# An antibody Fv against a HeH/LEM domain-containing protein

The target is a HeH/LEM domain-containing protein from Bacillaceae: MSNTLKVEEIKEKLTAAGISFDEKMKKEDLLRLLEDSTQNENDATSSEETAPVVEPKKKYVVVHDFKDLKDGTVYIKGDIYPRKADAVVDEERVKELSSTKNKIGRVLIQEQE

The starting Fv, numbered sequentially along each chain (H: heavy, L: light, with target residues unprefixed), is: VH: QVQLQQSGAELARPGASVKLSCKASGYTFTDSSINWVKQRTGQGLEWIGEIIPINGRTYYNEKFKGKATLTADKSSSTAYMQLSSLTSEDSAVYFCTRQGDYLTPNSDDEDYWGQGTLVTVSA VL: QAVVTQESALTTSPGETVTLTCRSSTGDVRSFLGANWVQEKPDHLFTGLIGGTSNRDPGVPARFSGSLIGDKAALTITGAQTEDEAIYFCALERPTSWVFGGGTKLTVL

Folding the sequences together gives this model.
């Protein structure tokens, strides 16, 4: 299934992730760029994963563009927060981003579902 | 307490390069970004670009790609902007400005401006 | 690219309330991260006033407030003082860029 991604879909994912790419890049190069932007959780495991047992990973959708000033990561409306799929979510940070009581004064993320 | 001390005025010839500095004090340098702004005489302000000192990541206004290069030295708490291939259009006052974390509403992080550096390019 | 427009000049009197506006050619300013306001006084003295549309920087007098009015960002000076005579710039922030307005020269007679 992942090998059937169209070039346009890969570019959409890179754009959503805020990753610069050359429009003339070949599919293989675009795939490498996309894979480099994610954690390598599945490099050796084909049938079993080391799944988190204690808590399911909560996912948040970005509802307003913002930049995380800690590392300059840019989130565009529709992105998944946090960018890294296996990141541990700081509950206090989520409260700041999910409320209007941040310096931007807007809700920036909300829980999916 | 927060200060951005910019380097002194530059007089340069066309085609040369200059490197401007912006030394930060009164806060943790890696906690906020530094933006650079151009002001030409009788004109408004133009945003040049941004550097995030903790990791060196940069963002540029397209108009200044190839003209400006932003760097930061964490050990000296200093941001730099190099302007290359100078022309008379580059004669301006250049400011650095600190952008604090806008996700923490009650922090002491605020926007501060340096005093500006005049660059004069003449033949 | 967005063009950010401000009144070129406004005149007020001490004690009056004056509102400066900031609009974008691309439409409603709410599509930006926020509006920032900075004051320029003689000898290129810039002082940040408002960040994130409405957050007054520490040490900025309470007579300065930022808000949204319709599709524009606004800086309101309630009870203007003679020392408020200055040029006021707005900047509309995107995640990877800023766009400055042309500045409003405020005269306080």
């Amino acid at each position: 299934m992942s090998n059937t991604l169209k070039v346009e879909e890969i570019k959409e994912k890179l754009t959503a992730a805020g990753i610069s790419f050359d429009e003339k890049m070949k599919k293989e190069d675009l795939l490498r760029l996309l894979e480099d932007s994610t954690q390598n959780e599945n490099d050796a495991t084909s049938s079993e994963e080391t799944a988190p047992v204690v808590e399911p990973k909560k996912k948040y959708v970005v509802v307003h563009d913002f930049k995380d000033l800690k590392d300059g990561t840019v989130y565009i409306k529709g992105d998944i927060y946090p960018r890294k799929a296996d990141a541990v979510v700081d509950e206090e940070r989520v409260k700041e981003l999910s409320s209007t009581k941040n310096k931007i004064g807007r809700v920036l993320i909300q829980e999916q579902e | 307490q927060v200060q951005l001390q910019q380097s002194g005025a530059e007089l340069a010839r066309p085609g040369a390069s200059v490197k401007l500095s912006c030394k930060a004090s009164g806060y943790t340098f890696t906690d906020s970004s530094i933006n650079w702004v151009k002001q030409r005489t009788g004109q408004g302000l133009e945003w040049i670009g941004e550097i995030i000192p903790i990791n060196g990541r940069t963002y540029y206004n397209e108009k200044f790609k190839g003209k400006a290069t932003l760097t930061a030295d964490k050990s000296s708490s200093t941001a730099y902007m190099q302007l290359s291939s100078l022309t008379s259009e580059d004669s301006a006052v250049y400011f650095c400005t600190r952008q604090g974390d806008y996700l923490t509403p009650n922090s002491d992080d605020e926007d501060y401006w340096g005093q500006g550096t005049l660059v004069t390019v003449s033949a | 690219q967005a063009v950010v427009t401000q009144e070129s000049a406004l005149t007020t009197s001490p004690g009056e309330t004056v509102t400066l506006t900031c609009r974008s050619s691309t439409g409603d300013v709410r599509s930006f991260l926020g509006a920032n306001w900075v004051q320029e006084k003689p000898d290129h003295l810039f002082t940040g006033l408002i960040g994130g549309t409405s957050n007054r920087d520490p040490g900025v007098p309470a007579r300065f407030s930022g808000s949204l009015i319709g599709d524009k960002a606004a800086l309101t000076i309630t009870g203007a003082q003679t020392e408020d005579e200055a040029i006021y710039f707005c900047a509309l922030e995107r995640p990877t860029s800023w766009v400055f307005g042309g500045g409003t020269k405020l005269t306080v007679l």

None of these binders has been made or assayed, and all structures and binding effects are predictions.

## CDR-H3 and the CDR1 loops

Introducing H:Asn106→Asp into CDR-H3 leaves predicted affinity about the same. Neither version has a reliable position on the target, so contacts offer no explanation. The starting Fv remains the parent sequence.

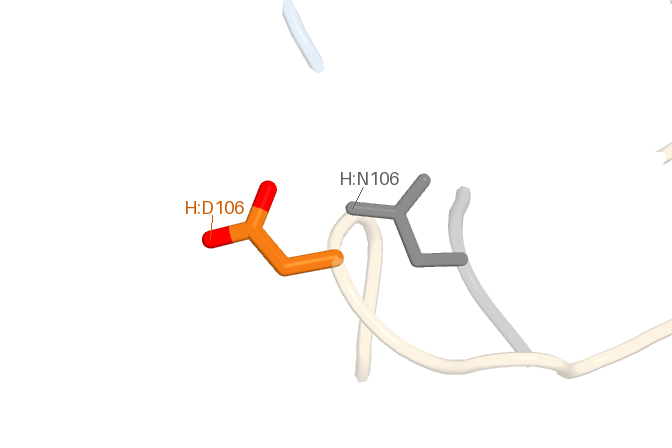
H:Asn106→Asp, with the old side chain gray and the new one orange; target residues, blue in close-ups, are too distant to appear here. In every panel, a dashed line is a polar contact in that particular model; the description keeps to bonds found in a majority of the models.

With H:Thr104→Leu + L:Leu33→Ser, the modelled interaction is essentially unchanged. CDR-H3 gains a hydrophobic side chain and CDR-L1 loses one, but the Fv still cannot be placed with confidence. Neither swap is kept.

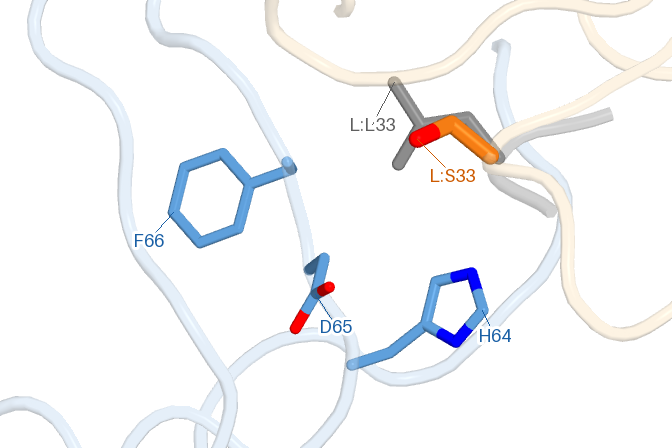
L:Leu33→Ser, with target His64, Asp65 and Phe66.

What H:Ser32→Gly does is boost predicted binding. The Fv now adopts a defined pose, with this CDR-H1 glycine just grazing Leu69. So light a contact hardly explains the gain, though removing the side chain may make room or let the loop bend differently. This variant becomes the parent sequence.

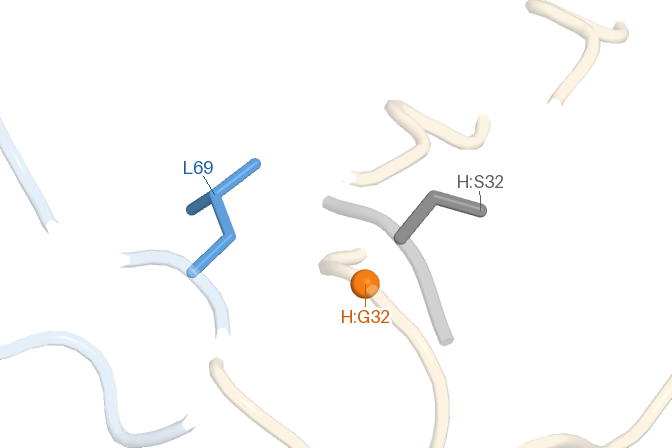
H:Ser32→Gly beside target Leu69.

## Around target Phe66, Lys103 and Ile104

If L:Gly52→Glu is tested, it is expected to come out level with the parent sequence. The CDR-L2 glycine only brushes Lys103, whereas glutamate lies against both Lys103 and Ile104. It forms no salt bridge, and the cost of shielding a carboxylate from water may offset the added contact. Glycine stays.

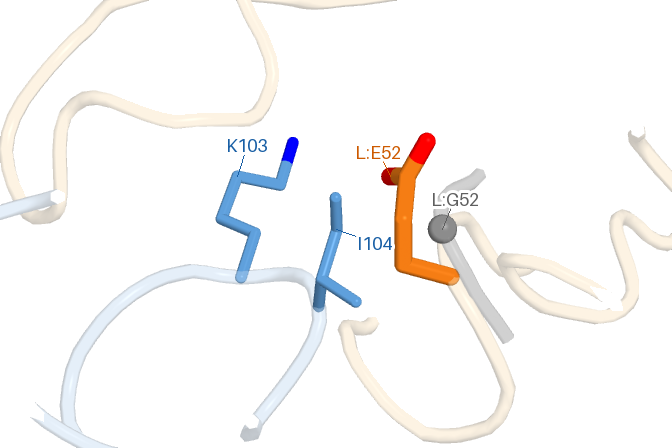
L:Gly52→Glu, with target Lys103 and Ile104.

For H:Tyr102→Leu + H:Leu103→Ala, predicted affinity is greatly improved over the parent sequence. In CDR-H3, the tyrosine rests against Leu69 and Ile104 and shares a backbone-to-backbone hydrogen bond with Lys103. Its leucine replacement packs against Lys103 and Ile104 and pairs its backbone with both. Next door, H:Leu103 contacts Phe66, Arg93 and Ile104, while the alanine keeps Phe66 and hydrogen-bonds to Arg93 through its backbone.

The pose shifts, rearranging CDR-H2 as well. H:Ile52 moves from Gly72 to Leu69, H:Ile54 meets Asp71, and H:Asn55 bonds to the Gly72 backbone as H:Arg57 releases Asp71 and Gly72. Smaller side chains plausibly let the CDR-H3 main chain seat more closely, although neither swap can be credited alone. Both are carried forward.

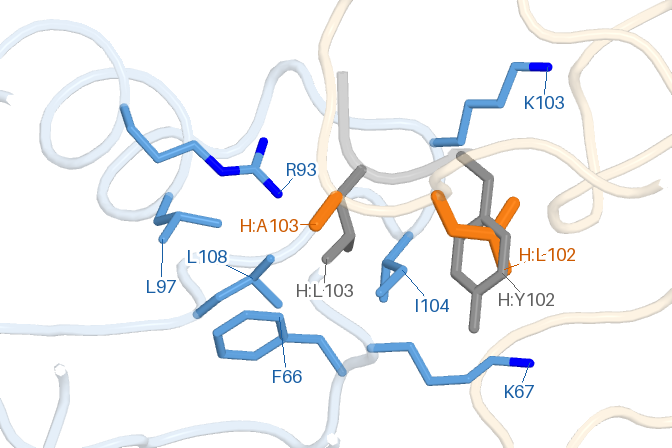
H:Tyr102→Leu + H:Leu103→Ala, with the old binder laid onto the new pose, among target residues including Phe66, Arg93, Lys103 and Ile104.

Introducing H:Asn106→Thr leaves computed affinity about where it was. Both small polar residues merely skim Lys103. Elsewhere H:Asp109 loses its contact with that lysine and H:Arg57 nears the like-charged Arg83, at no evident net cost. The swap is dropped.

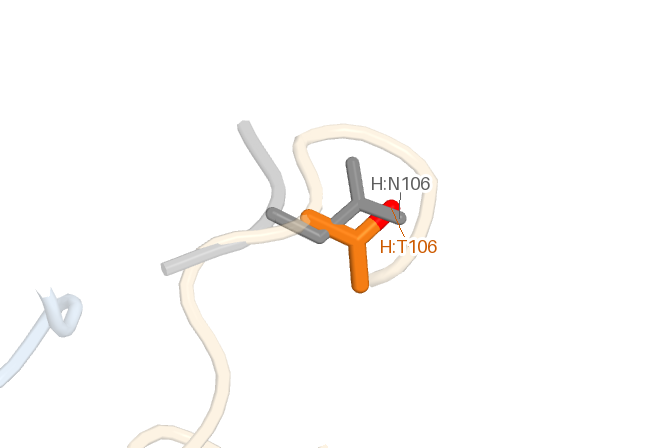
H:Asn106→Thr, with no target residue near enough to be drawn.

Due to L:Leu33→Ile, the predicted interaction is reinforced. Leucine contacts Asp65 and Lys67, and isoleucine adds Phe66 and Ile104. The two are isomers, so branching nearer the backbone probably suits this partly hydrophobic patch. The earlier serine says little about fit, since it came with another swap in an Fv lacking a settled pose.

Polar contacts also reshuffle. H:Thr104 bonds to Arg93, the H:Ser107 backbone bonds to Lys103, and L:Glu93 settles against Lys67. Hydrogen bonds are lost between H:Asp101 and Leu69, H:Leu102 and Ile104, and H:Ala103 and Arg93. Isoleucine joins the parent sequence.

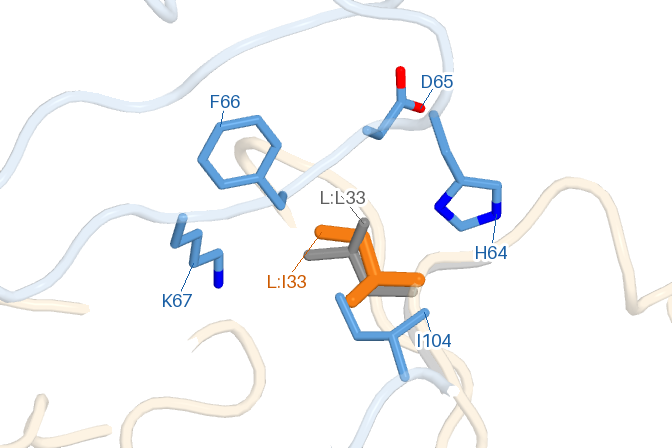
L:Leu33→Ile, with target His64, Asp65, Phe66, Lys67 and Ile104.

## The target helix around Ala16

What H:Arg57→Trp + H:Ser107→Gly does is leave predicted binding much as it was. The arginine's hydrogen bond to the Ala16 backbone gives way to tryptophan lying against Gly18. Glycine loses the serine's backbone bond to Lys103, while H:Leu102 regains its bond to Ile104. These exchanges may cancel, or each may matter little. Neither swap is retained.

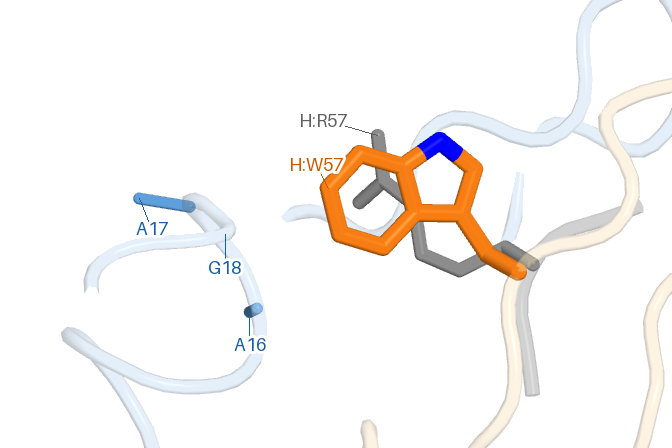
H:Arg57→Trp, with target Ala16, Ala17 and Gly18.

If L:Thr96→Asp is tested, it is expected to fall behind the parent sequence. The CDR-L3 threonine nestles against Glu12, Thr15 and Ala16, whereas aspartate holds no lasting contact. The likely causes are the missing methyl group and a negative charge brought near Glu12.

H:Arg57 and H:Tyr59 also lose their bonds to the Ala16 backbone. A new salt bridge from H:Arg57 to Asp36 and contact between L:Pro95 and Val74 do not compensate, and threonine stays.

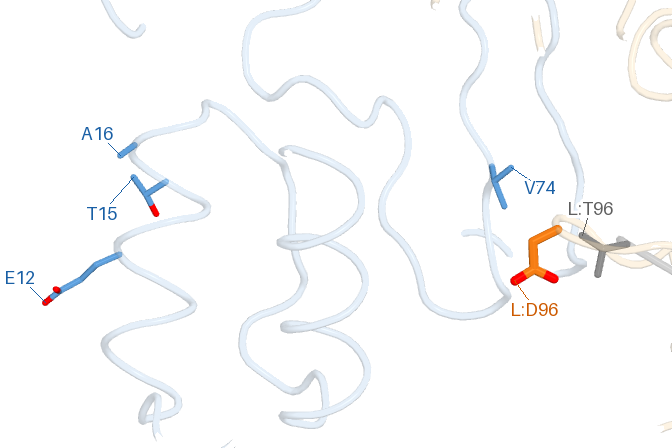
L:Thr96→Asp, with target Glu12, Thr15, Ala16 and Val74.

## The target loop around Leu69

For H:Asp101→Ser, predicted affinity is greatly diminished. The CDR-H3 aspartate forms a salt bridge with Arg93 and leans on Leu69, despite lying near the like-charged Asp68. Serine contacts Lys70 instead, and the pose shifts. H:Ile52 slides from Leu69 to Asp71 and Gly72, while H:Ile54 loses Asp71 and H:Asn55 loses its bond to Gly72. The salt bridge appears to hold the Fv in register, a benefit that would outweigh any repulsion from Asp68. Aspartate is retained.

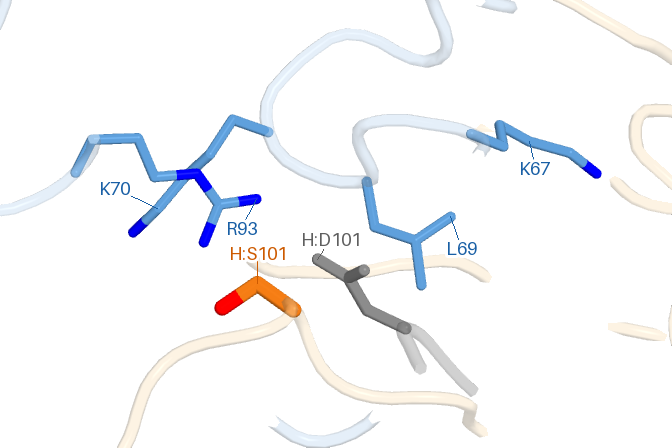
H:Asp101→Ser, with target Lys67, Leu69, Lys70 and Arg93.

Introducing H:Gly100→Asp leaves modelled affinity essentially unchanged. Glycine's faint contact with Leu69 is replaced by a salt bridge to Lys103. An ion pair may only repay the cost of stripping water from its charges, which could be the case here. The parent sequence stands.

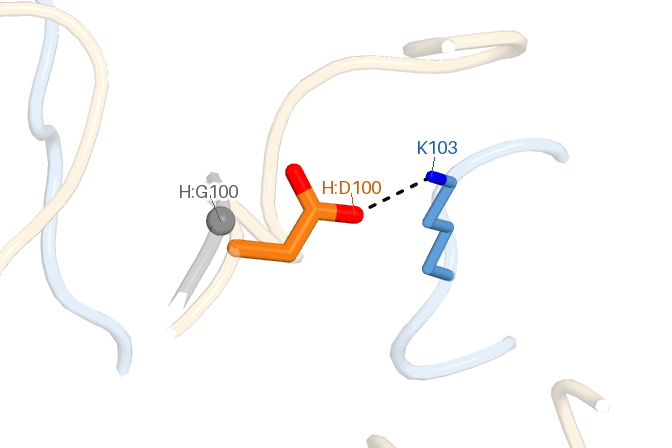
H:Gly100→Asp beside target Lys103.

With H:Arg57→Ser, predicted binding strength is undisturbed. Serine gives up the hydrogen bond to Ala16 and scarcely reaches Gly72, and H:Tyr59 loses its hold on Thr15 and Ala16. These CDR-H2 contacts seem dispensable, suggesting that the penalty for L:Thr96→Asp arises mainly at the swapped residue itself. The serine is not adopted.

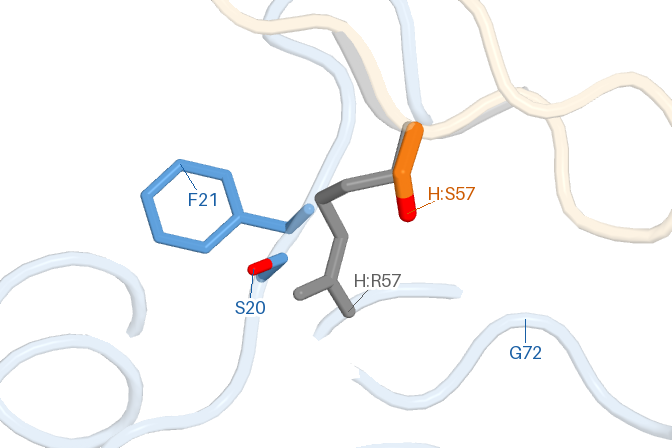
H:Arg57→Ser, with the old binder laid onto the new pose, and target Ser20, Phe21 and Gly72.

What H:Ser33→Pro + L:Phe32→Ala does is sharply reduce predicted binding. The serine makes only glancing contact with Leu69, as does the phenylalanine with His64, yet the variant has no dependable pose. Proline may distort CDR-H1, or the aromatic ring may support neighbouring loops, but the two effects cannot be separated. Both swaps are discarded.

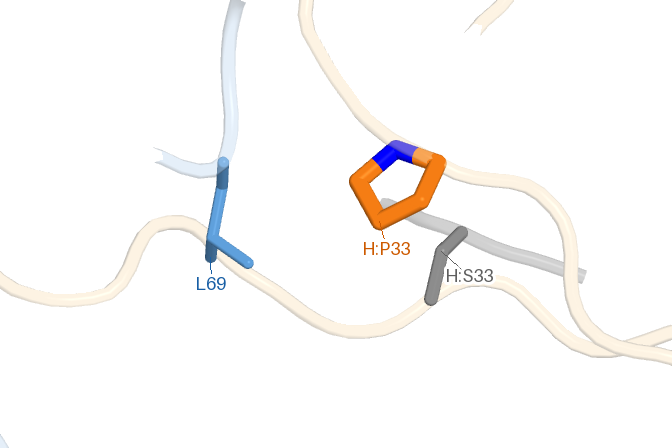
H:Ser33→Pro beside target Leu69.

## CDR-L1 at target Arg106

If L:Arg30→Leu is tested, it is expected to come out level with the parent sequence. Leucine preserves the backbone hydrogen bond to Arg106, while removing both the like-charge pairing and the packing against that residue. Relief of repulsion may balance the lost contact. Arginine stays.

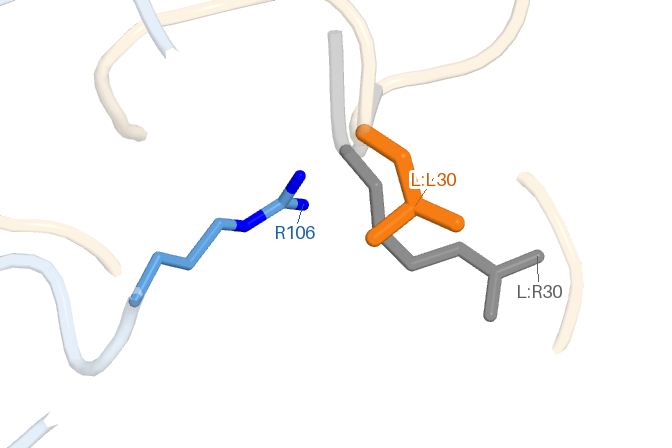
L:Arg30→Leu, with the old binder laid onto the new pose, and target Arg106.

## The interface as a whole

The best design carries H:Ser32→Gly + H:Tyr102→Leu + H:Leu103→Ala + L:Leu33→Ile. Its interface is confidently modelled, and it is predicted to bind far better than the starting Fv.

Its sequence is: VH: QVQLQQSGAELARPGASVKLSCKASGYTFTDGSINWVKQRTGQGLEWIGEIIPINGRTYYNEKFKGKATLTADKSSSTAYMQLSSLTSEDSAVYFCTRQGDLATPNSDDEDYWGQGTLVTVSA VL: QAVVTQESALTTSPGETVTLTCRSSTGDVRSFIGANWVQEKPDHLFTGLIGGTSNRDPGVPARFSGSLIGDKAALTITGAQTEDEAIYFCALERPTSWVFGGGTKLTVL

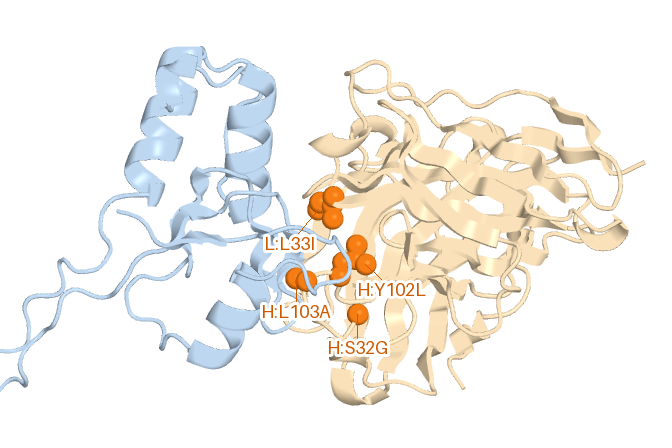
The final complex, with the target pale blue, the binder pale orange and side chains that differ from the start shown as orange spheres.

The predictions favor a CDR-H3 with aspartate at H:101 to pair with Arg93, followed by the compact leucine and alanine pair against Lys103, Ile104 and Phe66. They also favor glycine at H:32, isoleucine at L:33 beside Phe66 and Ile104, and neutral threonine at L:96 on the target helix. Salt bridges from H:Glu50 and L:Glu93 to Lys67, and from L:Arg94 to Glu12, support the modelled interface, though no variant tests them.

The swaps tried at H:57, H:100, H:106, L:30 and L:52 make little predicted difference, even where they add contacts. The changes to avoid, by the same predictions, are removing the acid at H:101, placing one at L:96 near Glu12, and combining proline at H:33 with loss of the ring at L:32.